# Shaping a Minibinder Surface for a Dioxygenase Beta Subunit

The target is the beta subunit of an aromatic-ring-hydroxylating dioxygenase from Alphaproteobacteria, and the binder is a 90-residue minibinder.

Target sequence: MLSENYLDRLRLEEFFAEYVACLDEVRLEDWPEFFTEDGTYGLWARENSEAGLPAPMFLCRNKRQMKDRVTSYREANIYPDHWNRHLVSATRVTRSDRNEISAQSNYLVVQTRLDGETFIYQAGRCADRFARDEGRLLLRERRIIYDTLAVRTLFVLPV

Starting binder sequence: MRKEFKSFEELYEEILEILRENGLDTDEEKVRKQLERRVENPDYDANYILHVVDESGRSMLFIFEFVPDADGDGFVLLSVLDSDGYFVIV

Folding the sequences together gives this model.
């Protein structure tokens, strides 16, 4: 019989497989639907996080703000010249109860440009809280702690 | 406001001035070290992101790039934003 922790790991793996496919296929209109209505999505620089400084670089405070971000991204669309590949790995369940799963993961975004060059675009870690909702998981909080100091493209898809 | 700088010191002093003008109480030495980390090995194809946060949780985002110059590396300050994403300097 599988432990509850092992089952939660499988649920997270299934969630992230669909989550990264959504982003890699640029299905941005579907991205907010991975979150609860009051879900949050934020980015913190590692150097500020390690210094105990609280401000995020960017924060969506609810699903409506995530939808607004998608609209803004689509309206700023100046012919994308690259492909992204999101990799999520080393997922650890840090807390689990009947209503919620908390987990930490590493992430990597590999980018391939029109000229064929492939390189590491971003790297960091995630601290996530998931609500259990009728047999599925929804993000209640996605906290991205990014290591990366420079990017070759400023228009960043969600992580 | 001047967007191009011929030296690290010119860029650093402008960043400090912008922080002061916008009321951030930052540790100048910490800001210098953050900037130094980015300029050590220039990548002319990249946009560098410097997010400065003060102890009260106020912050500003500086986006800059390197430009080649005859006498060494120059810099262009591309954007400055507050934590709500409003442009402070364009």
């Amino acid at each position: 019989m599988l432990s509850e922790n092992y089952l939660d790991r499988l649920r997270l793996e299934e969630f992230f497989a669909e989550y990264v496919a959504c982003l890699d296929e640029v299905r941005l209109e579907d991205w907010p639907e991975f979150f609860t209505e009051d879900g949050t999505y934020g980015l913190w620089a590692r150097e500020n996080s390690e210094a105990g400084l609280p401000a995020p670089m960017f924060l969506c405070r609810n699903k409506r703000q995530m939808k607004d971000r998608v609209t803004s991204y689509r309206e700023a669309n100046i012919y994308p010249d690259h492909w992204n590949r999101h990799l999520v790995s080393a997922t650890r369940v840090t807390r689990s109860d009947r209503n919620e799963i908390s987990a930490q993961s590493n992430y990597l975004v590999v980018q391939t440009r029109l000229d064929g060059e492939t390189f590491i675009y971003q790297a960091g870690r995630c601290a996530d809280r998931f609500a259990r909702d009728e047999g599925r998981l929804l993000l209640r909080e996605r906290r991205i702690i990014y290591d990366t100091l420079a990017v070759r493209t400023l228009f960043v898809l969600p992580v | 406001m001047r967007k191009e700088f011929k030296s690290f010191e010119e860029l650093y002093e402008e960043i400090l001035e912008i922080l002061r003008e916008n009321g951030l109480d930052t540790d100048e030495e910490k800001v210098r070290k953050q900037l130094e980390r980015r300029v050590e090995n220039p990548d002319y194809d990249a946009n560098y992101i410097l997010h400065v946060v003060d102890e009260s949780g106020r912050s500003m985002l500086f986006i800059f790039e390197f430009v080649p110059d005859a006498d060494g590396d120059g810099f262009v300050l591309l954007s400055v934003l507050d934590s709500d994403g409003y442009f402070v300097i364009v």

This site poses a mixed chemical problem. On the target, a helix offers acidic E47 and polar N48. Beside it lie greasy residues, L53, M57 and L154 among them, and a loop from T148 to L154 whose backbone can pair with a strand. A binder has to satisfy charge, backbone and oily surface together.

The starting design meets E47 with Q34, R37 and R38 from its second helix. Its strand residue I49 pairs backbone to backbone with the target's L149, as N47 does with V151. V53, L61 and I63 cover hydrophobic ground, and D43 forms a salt bridge with the target's R152. Both the structures and the effects on binding described here come from computation; nothing has been measured in a laboratory.

## The helix facing E47

The first mutant carries Q34W and R38L. In prediction, it binds the target far less tightly than the working design, which stays as it is. Q34 hydrogen-bonds to the target's E47, while R38 forms a salt bridge with E47 and rests on L149. The mutant's modelled placement is too uncertain to read new contacts. A likely factor is that neither tryptophan nor leucine can replace the positive charge lost opposite E47.

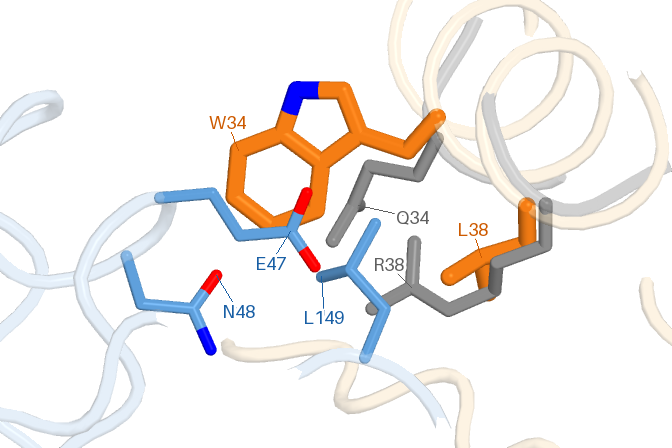
Q34W and R38L near the target's E47, N48 and L149, with old side chains in gray, new ones in orange and target residues in blue. Each close-up shows one of several predicted models, with close polar atoms joined by dashes; the text follows the consensus of the predictions, so the two can differ.

The next mutant combines R37D with I63T. These changes are expected to weaken the complex severely, so neither is kept. R37 forms a salt bridge with the target's E47 and lies against L149; I63, on the third strand, covers L154. Again the model gives no dependable placement. Aspartate probably repels E47, since both are acidic, but the loss of oily surface at I63 may contribute too.

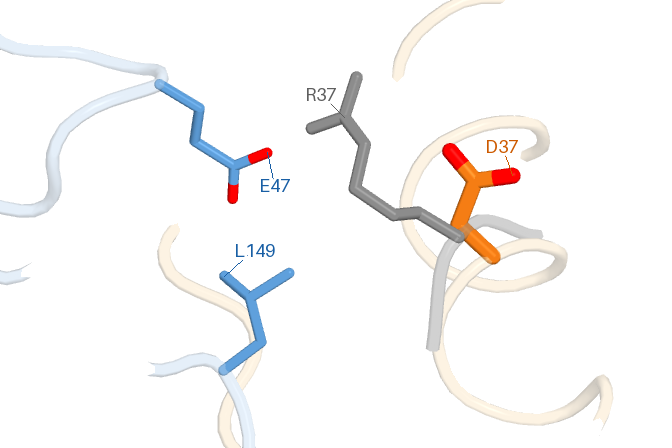
R37D beside the target's E47 and L149.

Another mutant changes three residues at once: R37I, R38Y and Y48S. Together they seem to hurt predicted binding badly, and the working design is unchanged. Both arginines pair with E47 and touch L149, while Y48 lies over the target's A150. The mutant's own contacts cannot be trusted. Removing two positive charges near E47 is a plausible cause, though Y48S also strips away an aromatic ring, and the three effects cannot be separated.

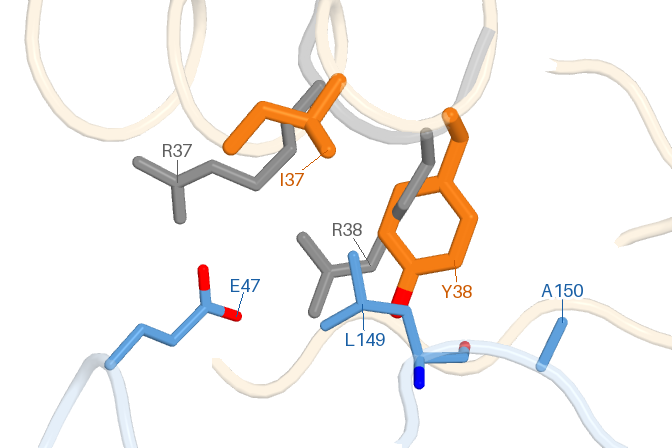
R37I and R38Y near the target's E47, L149 and A150.

## From the helix to the oily strands

The following mutant pairs K30D with I63L. With both in the sequence, affinity is predicted to be much lower, and the working design stands. K30 sits on the second helix and only grazes the target's A51; I63 covers L154. No reliable new arrangement emerges. The old contacts do not account for so large a drop: K30 has little to lose, and leucine is as oily as isoleucine.

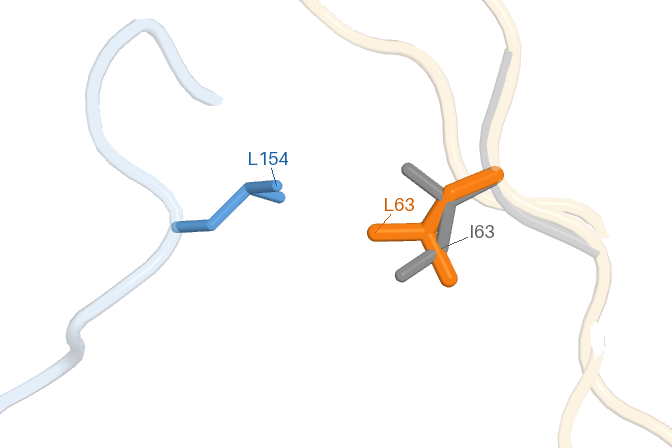
I63L beside the target's L154.

Next come I49L and L61Y, on neighboring strands. Their joint effect on binding, judged against the working design, is a large predicted reduction, so they are dropped. I49 holds a backbone pairing with the target's L149 and packs its side chain on V151, while L61 covers M57. The mutant has no trustworthy pose. Tyrosine is bulkier and more polar than leucine, which may suit the M57 surface poorly, but I49L could equally be responsible.

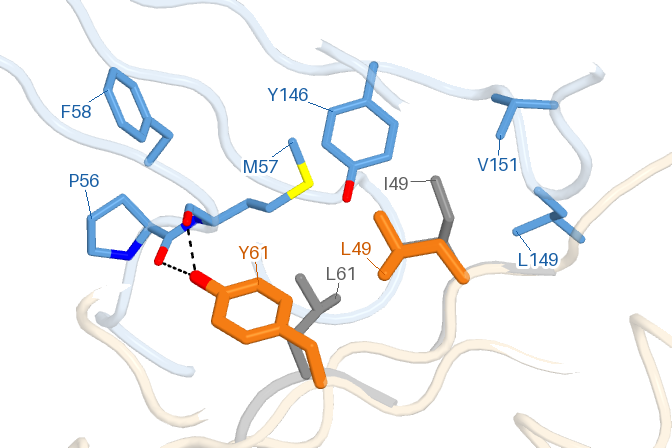
I49L and L61Y near the target's P56, M57, F58, Y146, L149 and V151.

## Reaching E47 and N48

This mutant has Q34R on the helix and E55K in a loop. The pair seems to enhance affinity in prediction, and both changes enter the working design. Q34 already hydrogen-bonds to E47. R34 instead reaches the backbone of E47, still packs on that residue, and adds a hydrogen bond to N48. K55, like E55 before it, makes only slight contact with the target's L53, now touching P54 as well. Arginine's longer, positively charged side chain plausibly suits this acidic and polar corner, although E55K is not tested separately.

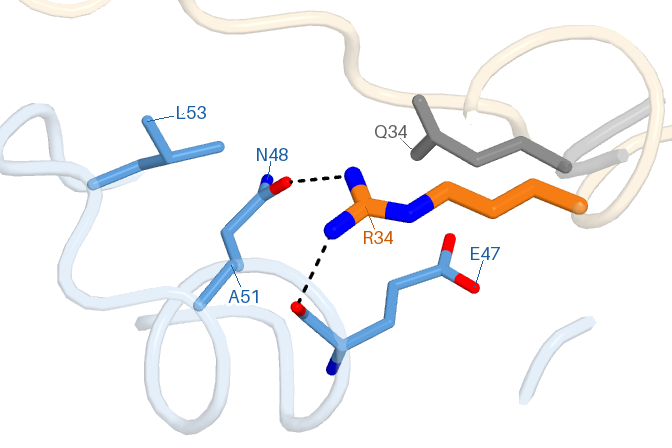
Q34R near the target's E47, N48, A51 and L53.

The same corner is revisited with R34H, alongside D43E and I89V. The resulting mutant is modelled as binding the target far less tightly than the working design, which keeps R34, D43 and I89. R34 holds the E47 and N48 contacts just described, D43 bridges to the target's R152, and I89 grazes L154 and V156. New contacts cannot be read with confidence. Histidine is shorter than arginine and often uncharged, so a weaker grip on E47 is a reasonable suspicion. D43E keeps its charge and I89V stays oily, yet neither is cleared.

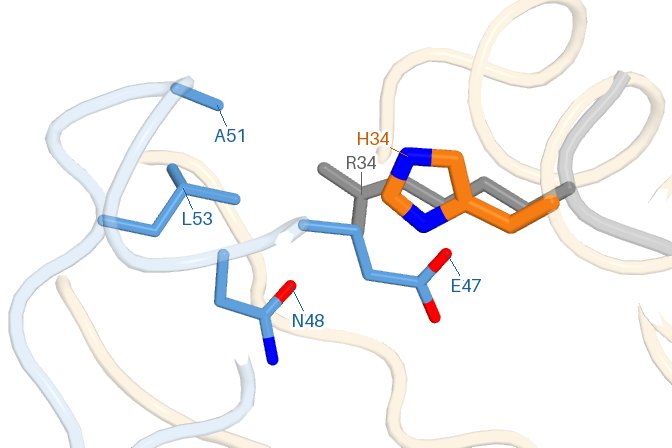
R34H near the target's E47, N48, A51 and L53.

## The central strand at I49 and V53

I49Q and V53Y now change two residues of the second strand. They are expected to weaken the complex greatly, and are not carried forward. I49 pairs through its backbone with the target's L149; V53 nestles against N48, L53 and A55. The mutant's placement is unresolved. Glutamine puts a polar group where an oily one sat, and tyrosine adds bulk; either could disturb the fit.

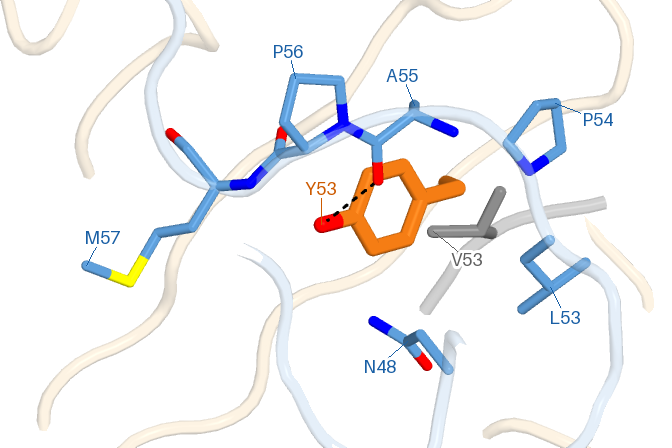
V53Y near the target's N48, L53, P54, A55, P56 and M57.

A gentler-looking mutant joins V53I to S59L. The combination seems to hurt predicted binding, again by a large margin, so V53 and S59 remain. V53 has the contacts already described, and S59, on the third strand, lightly touches the target's A55. No dependable pose shows what replaces them. Both new side chains are larger and oily, so crowding near A55 is possible.

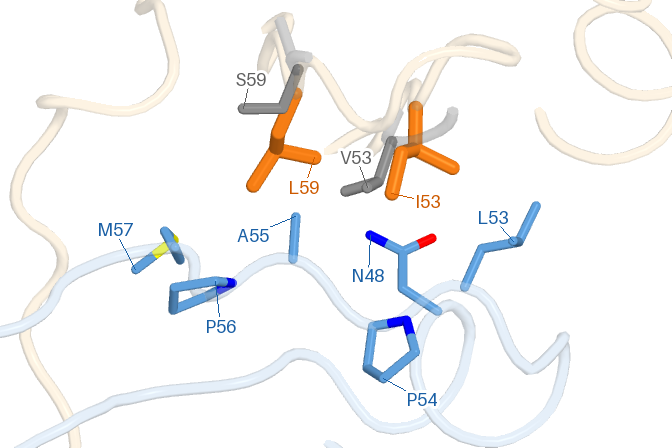
V53I and S59L near the target's N48, L53, P54, A55, P56 and M57.

## The loop beside R152

Here the changes are N47Y, in the loop before the second strand, and V76I, on the fourth strand. Once both are in the sequence, affinity is predicted to be higher, and they join the working design. N47 pairs backbone to backbone with the target's V151 and packs on L154. Y47 keeps both contacts and also covers R152, while the binder's D45 gives up its own packing there. Residue 76 has no steady target contact in either form. Tyrosine's broad aromatic ring can lie against both oily and charged neighbors, which probably helps.

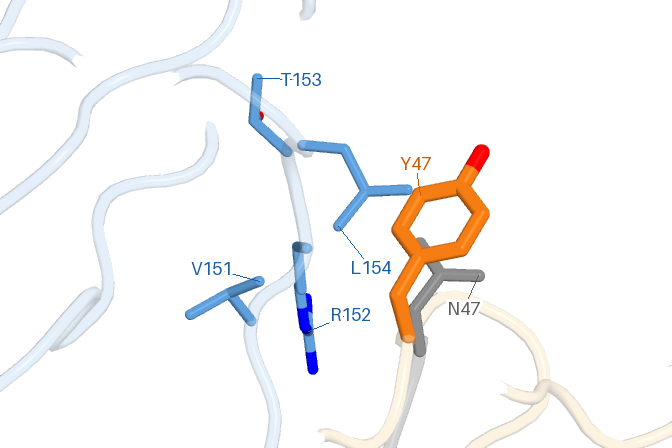
N47Y near the target's V151, R152, T153 and L154.

## Strand size and polarity

The next mutant places two tryptophans on the second strand, I49W and V53W. Their effect on binding, judged against the working design, is predicted to be a large reduction, so both originals stay. I49 contributes its backbone pairing with L149 and packing on V151; V53 packs on the target's N48, L53 and A55. The modelled pose is not reliable. Two much larger rings probably overfill this closely packed strand.

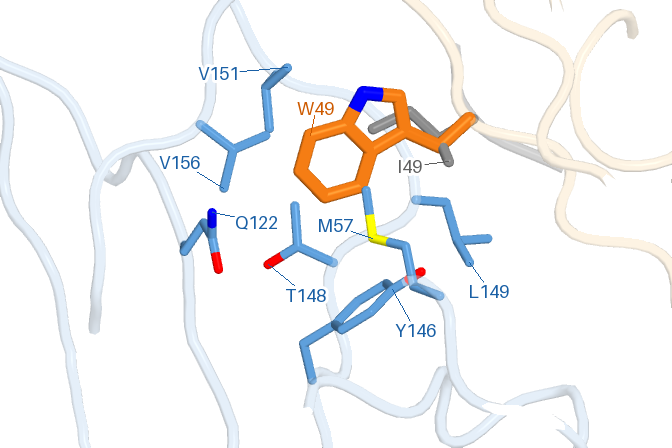
I49W near the target's M57, Q122, Y146, T148, L149, V151 and V156.

Then come K30L, H51N and V53A. This trio seems to enhance affinity in prediction, and all three changes are adopted. Residue 30 touches nothing steadily before or after. H51 and N51 alike hydrogen-bond to the target's N48 through both backbone and side chain and pack on M57, but N51 gives up P56. A53 keeps only the target's L53. Elsewhere, S59 gains a hydrogen bond to the backbone of P56, Y47 packs on V151 and I49 on L149, while R37 loses its contacts with E47 and L149. The smaller side chains may let the strand settle more closely, though no single change can claim the gain.

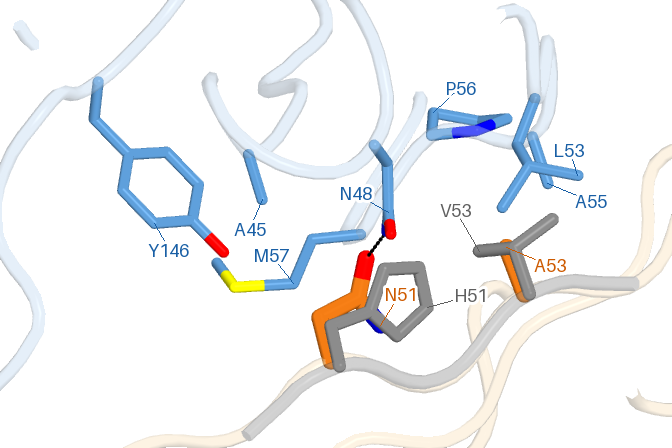
H51N and V53A near the target's A45, N48, L53, A55, P56, M57 and Y146.

I49L returns, this time with L61N. By prediction, this mutant binds the target far less tightly than the working design, so I49 and L61 are retained. I49 pairs with L149 and packs on it; L61 covers M57. Their replacements have no readable contacts. Asparagine is polar where the M57 surface is oily, a likely handicap, but the share due to I49L is unknown.

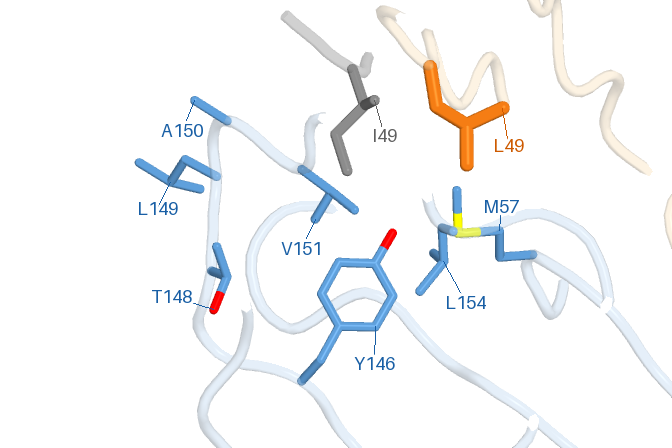
I49L near the target's M57, Y146, T148, L149, A150, V151 and L154.

## Charge near the 149–153 loop

R38Y now appears with A46E. The two are expected to weaken the complex strongly, and the working design does not change. R38 has a salt bridge with E47 and packing on L149; Y38 packs on A150 and hydrogen-bonds to the backbone of V151. A46 only skims A150 and V151, whereas E46 bridges to the target's R113 and packs on R152. The whole pose shifts: R37 regains E47 and L149, and Y47 moves its backbone pairing from V151 to T153, losing its packing on V151 and R152. With contacts both won and lost, the tally alone does not explain the severity.

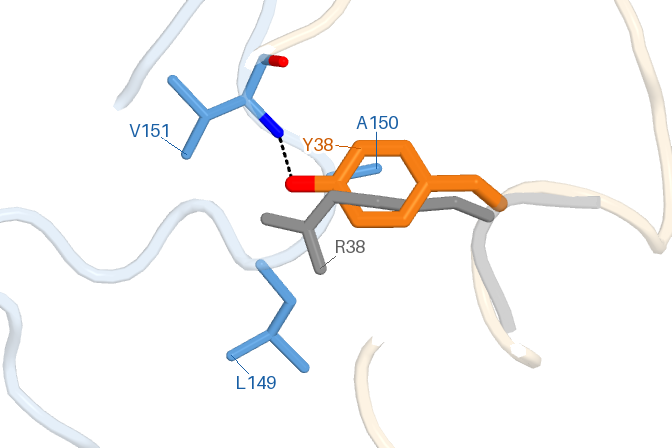
R38Y near the target's L149, A150 and V151.

## The pocket around L53 and P56

A53R and R58V are tried together. The pair seems to hurt predicted binding substantially, so A53 and R58 stay. A53 packs on the target's L53, and R58, on the third strand, just brushes A55. The mutant yields no settled pose. A long, charged arginine is a poor match for oily L53, which may be part of the trouble.

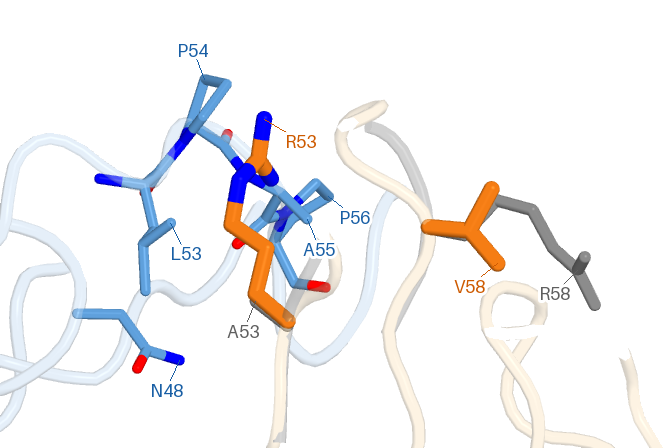
A53R and R58V near the target's N48, L53, P54, A55 and P56.

The next mutant has S59V and S83L. With these in place, affinity is predicted to be lower, a plain loss rather than a drastic one, and neither is kept. S59 hydrogen-bonds to the backbone of P56; V59 packs on M57 instead. S83 lightly touches the stretch from P56 to L59, and L83 packs on M57. The pose shifts, with I49 gaining V151 and N51 trading its side-chain bond to N48 for one to Y146. Losing the serine's polar contact may cost more than the added oily packing returns.

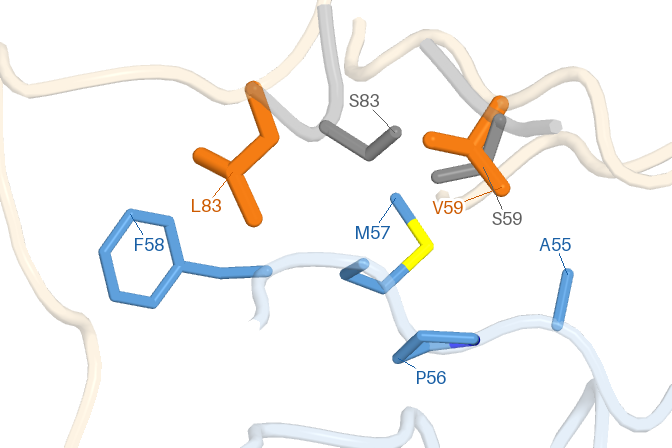
S59V and S83L near the target's A55, P56, M57 and F58.

## The complete surface

The overall best is the mutant that adopted K30L, H51N and V53A on top of Q34R, E55K, N47Y and V76I. It is predicted to bind far better than the starting design.

Best binder sequence: MRKEFKSFEELYEEILEILRENGLDTDEELVRKRLERRVENPDYDAYYILNVADKSGRSMLFIFEFVPDADGDGFILLSVLDSDGYFVIV

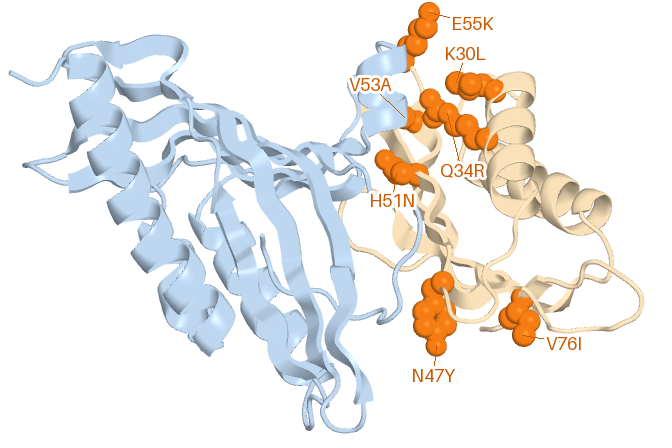
The whole complex, with the target in pale blue, the binder in pale orange and the side chains that differ from the start as orange spheres.

## What this target wants from a binder

The predictions favor positive charge toward the target's E47. Arginine at binder position 34 also reaches N48, and R38 keeps a salt bridge; every mutant that replaces either arginine fares much worse, though always with other changes present. R37 is less clear-cut: its replacements coincide with large losses, yet the best design does without its steady contacts.

On the second strand, the predictions favor isoleucine at 49, whose backbone pairs with L149. Leucine, glutamine and tryptophan all appear only in losing combinations. At 53, small alanine belongs to a winning set, while isoleucine, tyrosine, tryptophan and arginine accompany large losses, so bulk there looks risky. N51 serves N48 and M57 well within that same winning set.

Tyrosine at 47 suits the mixed surface of V151, R152 and L154. Oily L61 and I63 cover M57 and L154, and their tested replacements are best avoided, with the caution that each had a partner. Serine at 59 offers P56 a polar contact that valine cannot. The broad lesson is to match charge at E47, keep the strand slim and oily where it packs, and preserve its backbone pairing with the target's loop.